# A nanobody against an RT0821/Lpp0805 family surface protein

The target is a *Cupriavidus* surface protein of the RT0821/Lpp0805 family, possibly one domain of it.

Target sequence: MNKAEKDELLRAINTLLDNGKDRTAAPWNYPAKGSRKEIKGTLTPLKTKTDQGQSCRQLNVRLQRAQQSGNWTGWFCKQSDGRWLSRSVSRD

Its site spans several strands and adjoining loops, where Pro27, Thr42, Thr44 and Leu46 lie among charged residues such as Arg23, Lys40, Lys47 and Arg62. The binder is a 120-residue nanobody, numbered sequentially along its chain.

Starting sequence: QVQLQESGGGLVQPGGSLRLSCAASGSSFSRYTFGWYRQDPGKGRELVALITSTGDAMYAGSVKGRFTISRDNAKNTVYLEMSSLKPEDTAVYYCNAEVYEDDDSLESFWGQGTQVTVSS

All structures and binding changes described here are computational predictions, not experimental measurements.

At the start, the nanobody's framework makes backbone hydrogen bonds to target Glu38, Gln64 and Gln67. CDR2 lies against the region around target Pro27, while CDR3 reaches Leu46 and forms salt bridges with Arg23, Lys47 and Arg62. Each variant is made from, and compared with, the best design so far, called the baseline.

## 1. T52I

In this binder, T52I sharply reduces predicted binding. Thr52 in CDR2 rests against target Ala25 and Pro27, and with isoleucine the model finds no reliable complex. Both side chains are beta-branched, so the extra bulk or the missing hydroxyl may be responsible.

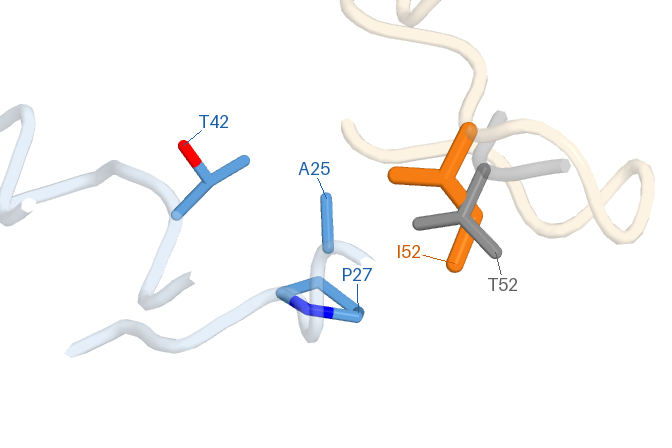
T52I beside target Ala25, Pro27 and Thr42, with the old side chain gray, the new one orange and target residues blue. Each close-up shows one of several predicted models, with close polar atoms joined by dashes; the description keeps to bonds found in a majority of the models.

## 2. S53W

Versus the baseline, S53W is predicted to bind far worse. Ser53 in CDR2 only grazes target Thr24, and the variant has no dependable placement. A large indole probably lacks room beside this target loop.

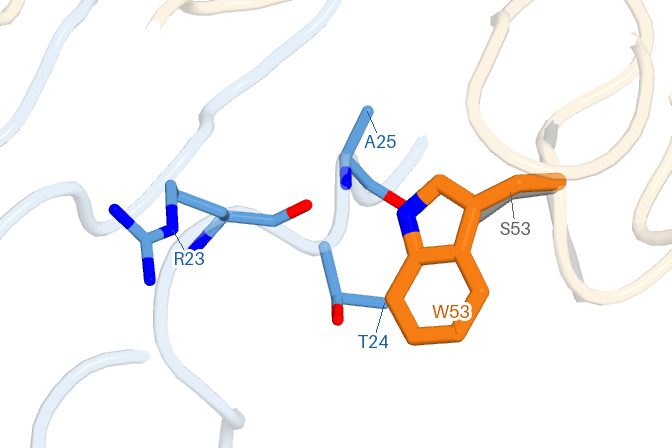
S53W overlaid on the baseline pose, near target Arg23, Thr24 and Ala25.

## 3. Y100W/L106T

For modelled binding, Y100W/L106T is very harmful. In CDR3, Tyr100 packs against target Thr44, Leu46 and Asn60 and hydrogen-bonds to Asn60, while Leu106 lies against target Arg62. The variant's binding mode is uncertain. One swap enlarges a ring and the other shortens a hydrophobic side chain, and their effects cannot be separated.

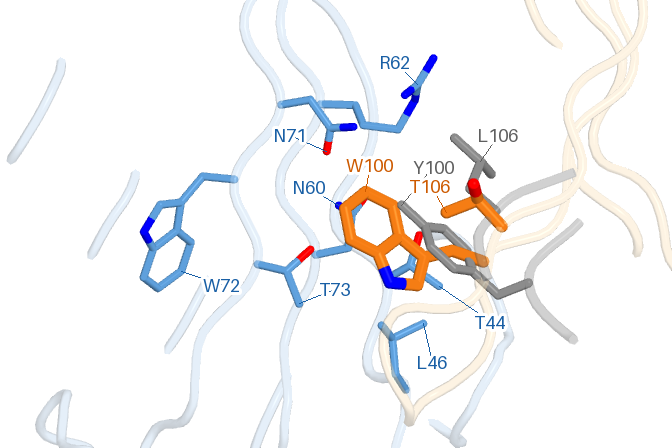
Y100W/L106T overlaid on the baseline pose, near target Thr44, Leu46, Asn60 and Arg62.

## 4. Y100P

The Y100P change seems to hurt predicted binding badly, leaving no convincing complex. Proline removes the ring that covers target Thr44, Leu46 and Asn60 and also constrains the CDR3 backbone. Either could explain the loss.

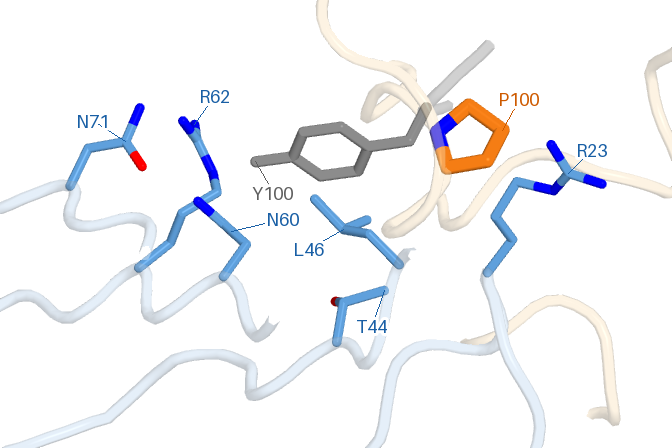
Y100P overlaid on the baseline pose, near target Thr44, Leu46 and Asn60.

## 5. L50Y

The L50Y variant is expected to bind much less tightly than the baseline. Leu50 in CDR2 sits against target Thr42, whereas the tyrosine variant cannot be placed with confidence. A longer, rigid side chain may crowd this strand.

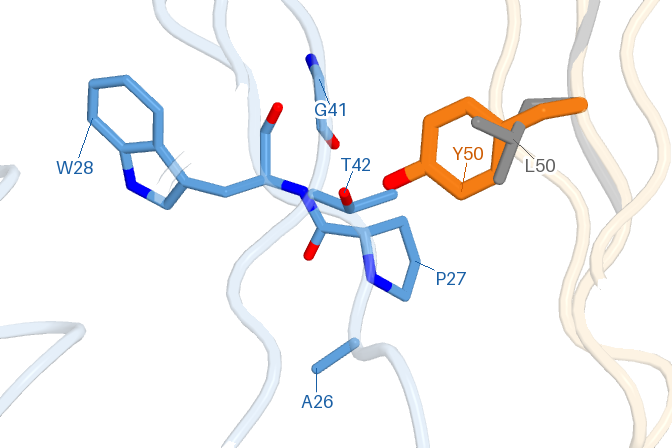
L50Y overlaid on the baseline pose, near target Pro27, Trp28, Gly41 and Thr42.

## 6. T33V/Y100T

The T33V/Y100T variant may well bind far less tightly, the model predicts, and its orientation is unresolved. Thr33 in CDR1 only brushes target Ala25, while Tyr100 makes broad contact. Losing the ring is the likelier cause, although the valine is not tested separately.

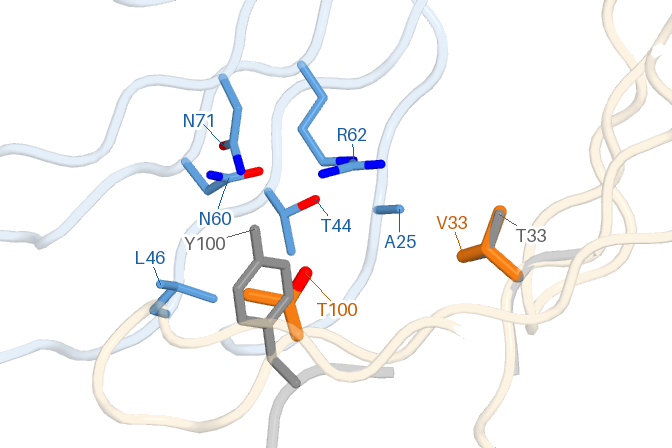
T33V/Y100T overlaid on the baseline pose, near target Ala25, Thr44, Leu46 and Asn60.

## 7. Y100D/D104I

In this binder, Y100D/D104I greatly reduces computed binding and yields no trustworthy complex. Aspartate puts a charge where Tyr100 meets target Leu46, and isoleucine cannot keep the salt bridge between Asp104 in CDR3 and target Lys47. Either swap could contribute.

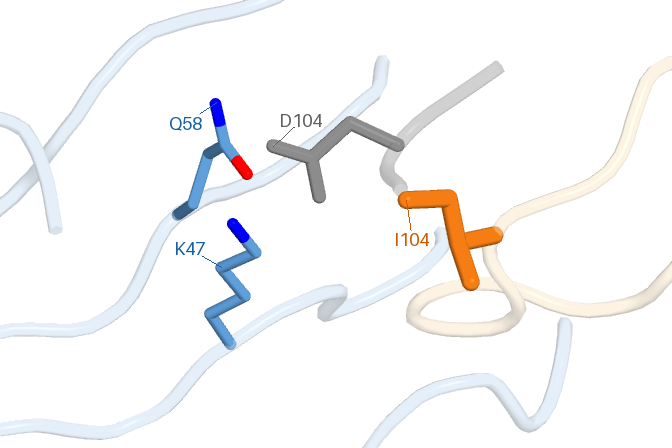
The D104I swap overlaid on the baseline pose, near target Lys47 and Gln58.

## 8. E101Y/L106F

Versus the baseline, E101Y/L106F is predicted to bind about equally well. Glu101 in CDR3 has only marginal contact with target Arg23, whereas Tyr101 makes a backbone hydrogen bond to it. Phe106 lies against target Arg62 as leucine did. Elsewhere, framework Gly44 loses its backbone hydrogen bond to target Gln67, so gains and losses may cancel. The starting design remains the baseline.

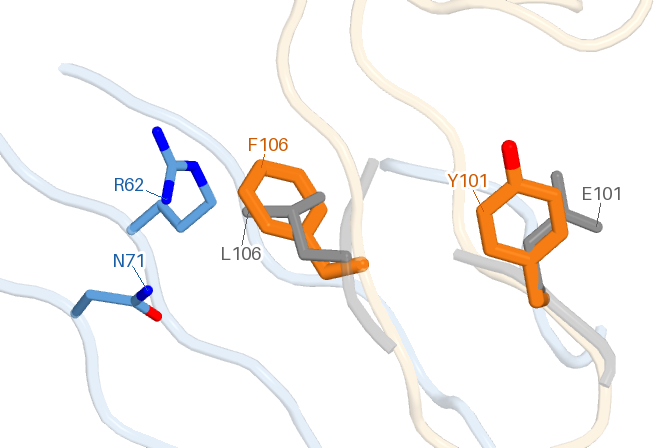
E101Y/L106F with target Arg62 and Asn71.

## 9. T52F/L106R

For predicted binding, T52F/L106R is strongly harmful, and no reliable arrangement emerges. Phenylalanine adds bulk where Thr52 meets target Ala25 and Pro27, echoing T52I. Arginine replaces the leucine against target Arg62 and could repel it. The pairing leaves the cause open.

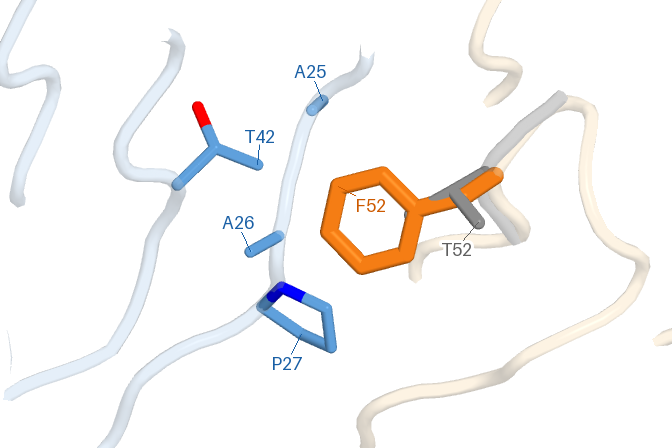
The T52F swap overlaid on the baseline pose, near target Ala25, Pro27 and Thr42.

## 10. A57T

The A57T change seems to help modelled binding, and it becomes the baseline. Ala57 in CDR2 has no consistent target contact, and threonine only grazes target Pro27. Binder Glu46 also comes near the like-charged target Glu38. These contacts do not explain the gain.

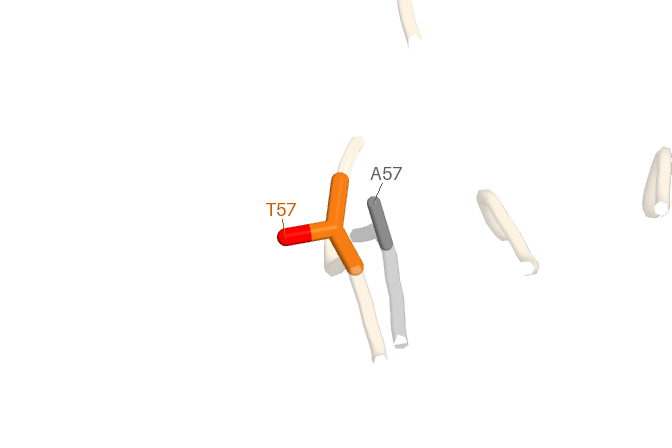
A57T, with no target residue close enough to be drawn.

## 11. D56R

The D56R variant is expected to bind about as well as the baseline and is not kept. Both aspartate and arginine at this CDR2 position pack against target Pro27. The sign of the charge appears to matter little beside this uncharged ring.

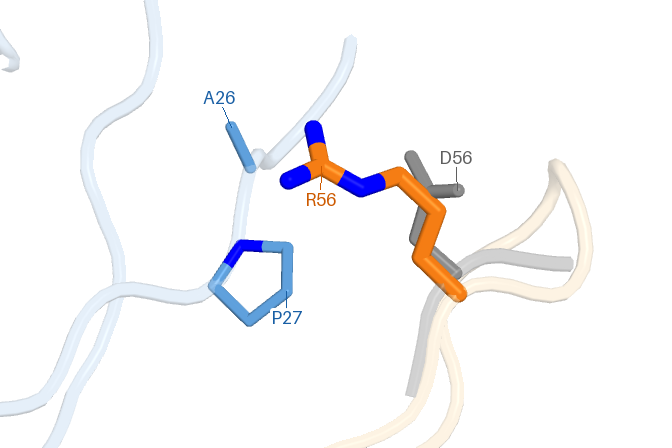
D56R beside target Ala26 and Pro27.

## 12. T33F

Taken alone, T33F may well bind as tightly as the baseline in the model. Phenylalanine turns a glancing contact with target Ala25 into closer packing, but an alanine offers little surface to bury. Thr33 stays.

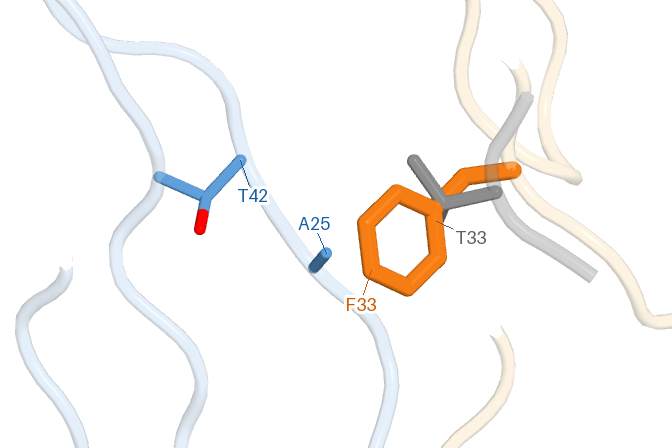
T33F beside target Ala25 and Thr42.

## 13. Y100Q

In this binder, Y100Q sharply reduces predicted binding. In the current baseline, Tyr100 packs against target Arg23 as well as Thr44, Leu46 and Asn60, and the glutamine variant has no secure placement. Glutamine can form hydrogen bonds but has no flat aromatic face, which suggests that the ring matters more.

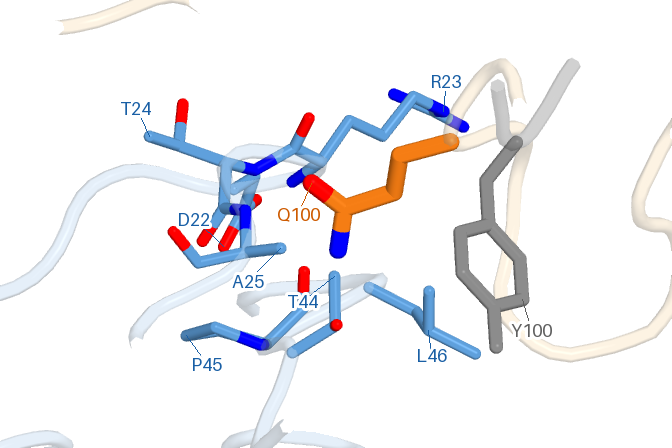
Y100Q overlaid on the baseline pose, near target Arg23, Thr44 and Leu46.

## 14. E101D/D104G

Versus the baseline, E101D/D104G is predicted to bind better, and both swaps are carried forward. Position 101 trades the backbone hydrogen bond it makes to target Arg23 in this baseline for a faint contact. Gly104 gives up aspartate's packing against target Leu46 and Lys47 and the salt bridge to Lys47, merely brushing Leu46. Binder Arg31 also approaches the like-charged target Arg23.

The contacts do not account for the improvement. Glycine might let CDR3 relax, but neither swap can be credited alone.

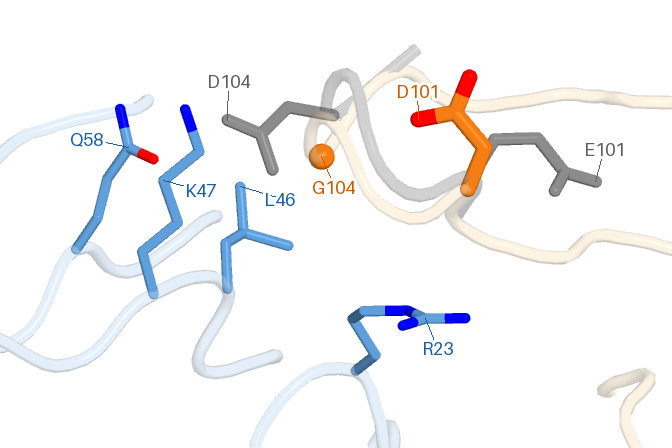
E101D/D104G with target Arg23, Leu46, Lys47 and Gln58.

## 15. S53G/D102S

For computed binding, S53G/D102S is harmful. Gly53 loses the light touch on target Thr24. In CDR3, Ser102 replaces aspartate's salt bridge to target Arg23 with slight contacts to Arg23 and Lys47. The lost charge pair is a plausible cause, though the glycine may contribute.

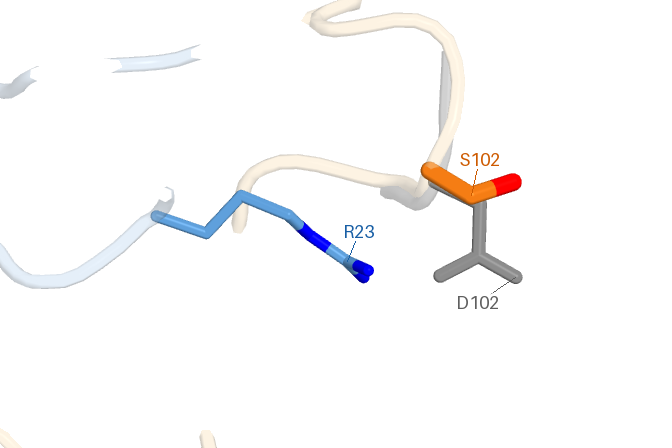
The D102S swap beside target Arg23.

## 16. Y100F

The Y100F change seems to help predicted binding, and it joins the baseline. Phenylalanine keeps the packing against target Thr44, Leu46 and Asn60, while the hydrogen bond to Asn60 and the packing against Arg23 disappear. Together with the other swaps here, this suggests that the six-membered ring does the work. The hydroxyl may cost more to bury than its hydrogen bond repays.

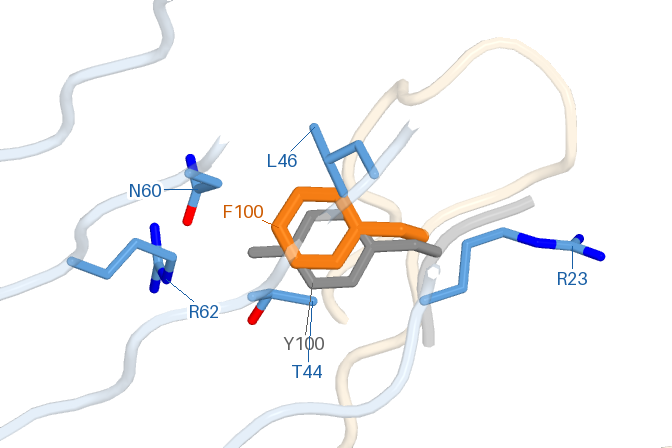
Y100F among target Arg23, Thr44, Leu46, Asn60 and Arg62.

## 17. S105T

The S105T variant is expected to bind about as well as the baseline. Neither side chain at this CDR3 position makes lasting contact with the target, so the added methyl probably has nothing to engage. Ser105 stays.

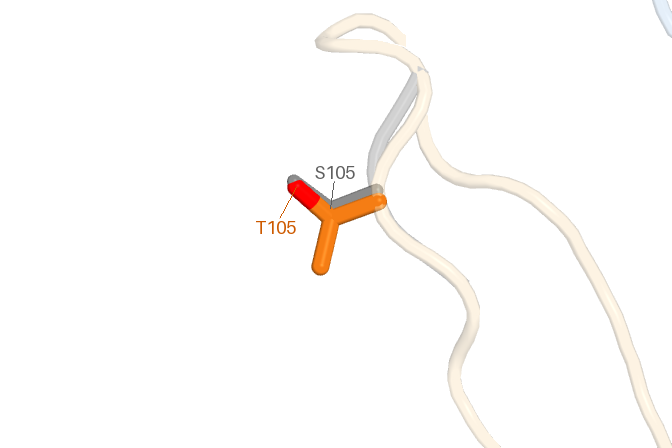
S105T, with no target residue close enough to be drawn.

## 18. D56I

Taken alone, D56I may well bind far less tightly than the baseline, according to the model. Isoleucine packs against target Pro27 just as aspartate does, so the contacts offer no explanation. Since arginine was tolerated in an earlier baseline, this position may prefer a polar side chain or disfavor beta-branching.

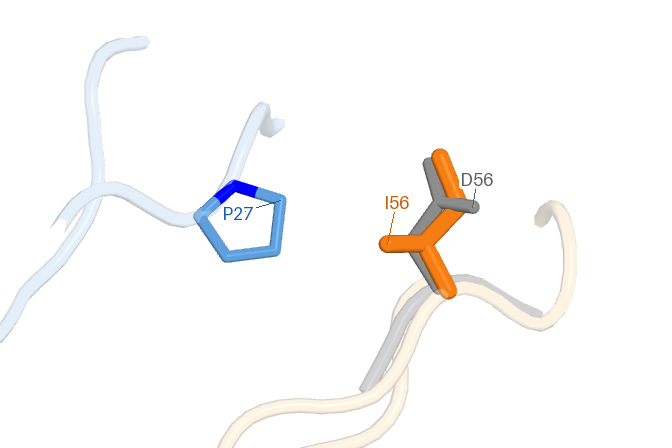
D56I beside target Pro27.

## What the target wants

The best design carries A57T, Y100F, E101D and D104G. It is predicted to bind far better than the start, with a confidently modelled interface.

Final sequence: QVQLQESGGGLVQPGGSLRLSCAASGSSFSRYTFGWYRQDPGKGRELVALITSTGDTMYAGSVKGRFTISRDNAKNTVYLEMSSLKPEDTAVYYCNAEVFDDDGSLESFWGQGTQVTVSS

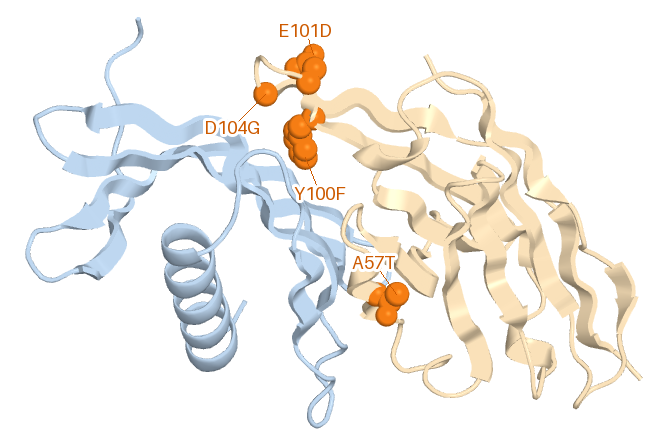
The final complex, with the target pale blue, the binder pale orange and the changed side chains as orange spheres.

The predictions favor a six-membered aromatic ring at binder position 100, preferably phenylalanine, against target Thr44, Leu46 and Asn60. Around it, the final design keeps Glu98 paired with target Arg62, Asp102 paired with target Arg23, and Leu106 against Arg62. A salt bridge from position 104 appears dispensable: with Asp101 and Gly104 in place, binder Asp103 reaches target Lys47 through a backbone hydrogen bond.

In CDR2, the predictions favor keeping Leu50 against target Thr42, Thr52 and a polar residue 56 against Pro27, a small residue at 53, and threonine at 57. Binder Met58 spans target Pro27, Asn29, Lys40 and Gly41, and the framework adds backbone hydrogen bonds and packing against Lys40, though no variant alters these residues.

The changes to avoid, on these predictions, are added bulk at positions 50, 52 and 53, isoleucine at 56, loss of the ring at 100, and probably loss of the acid at 102.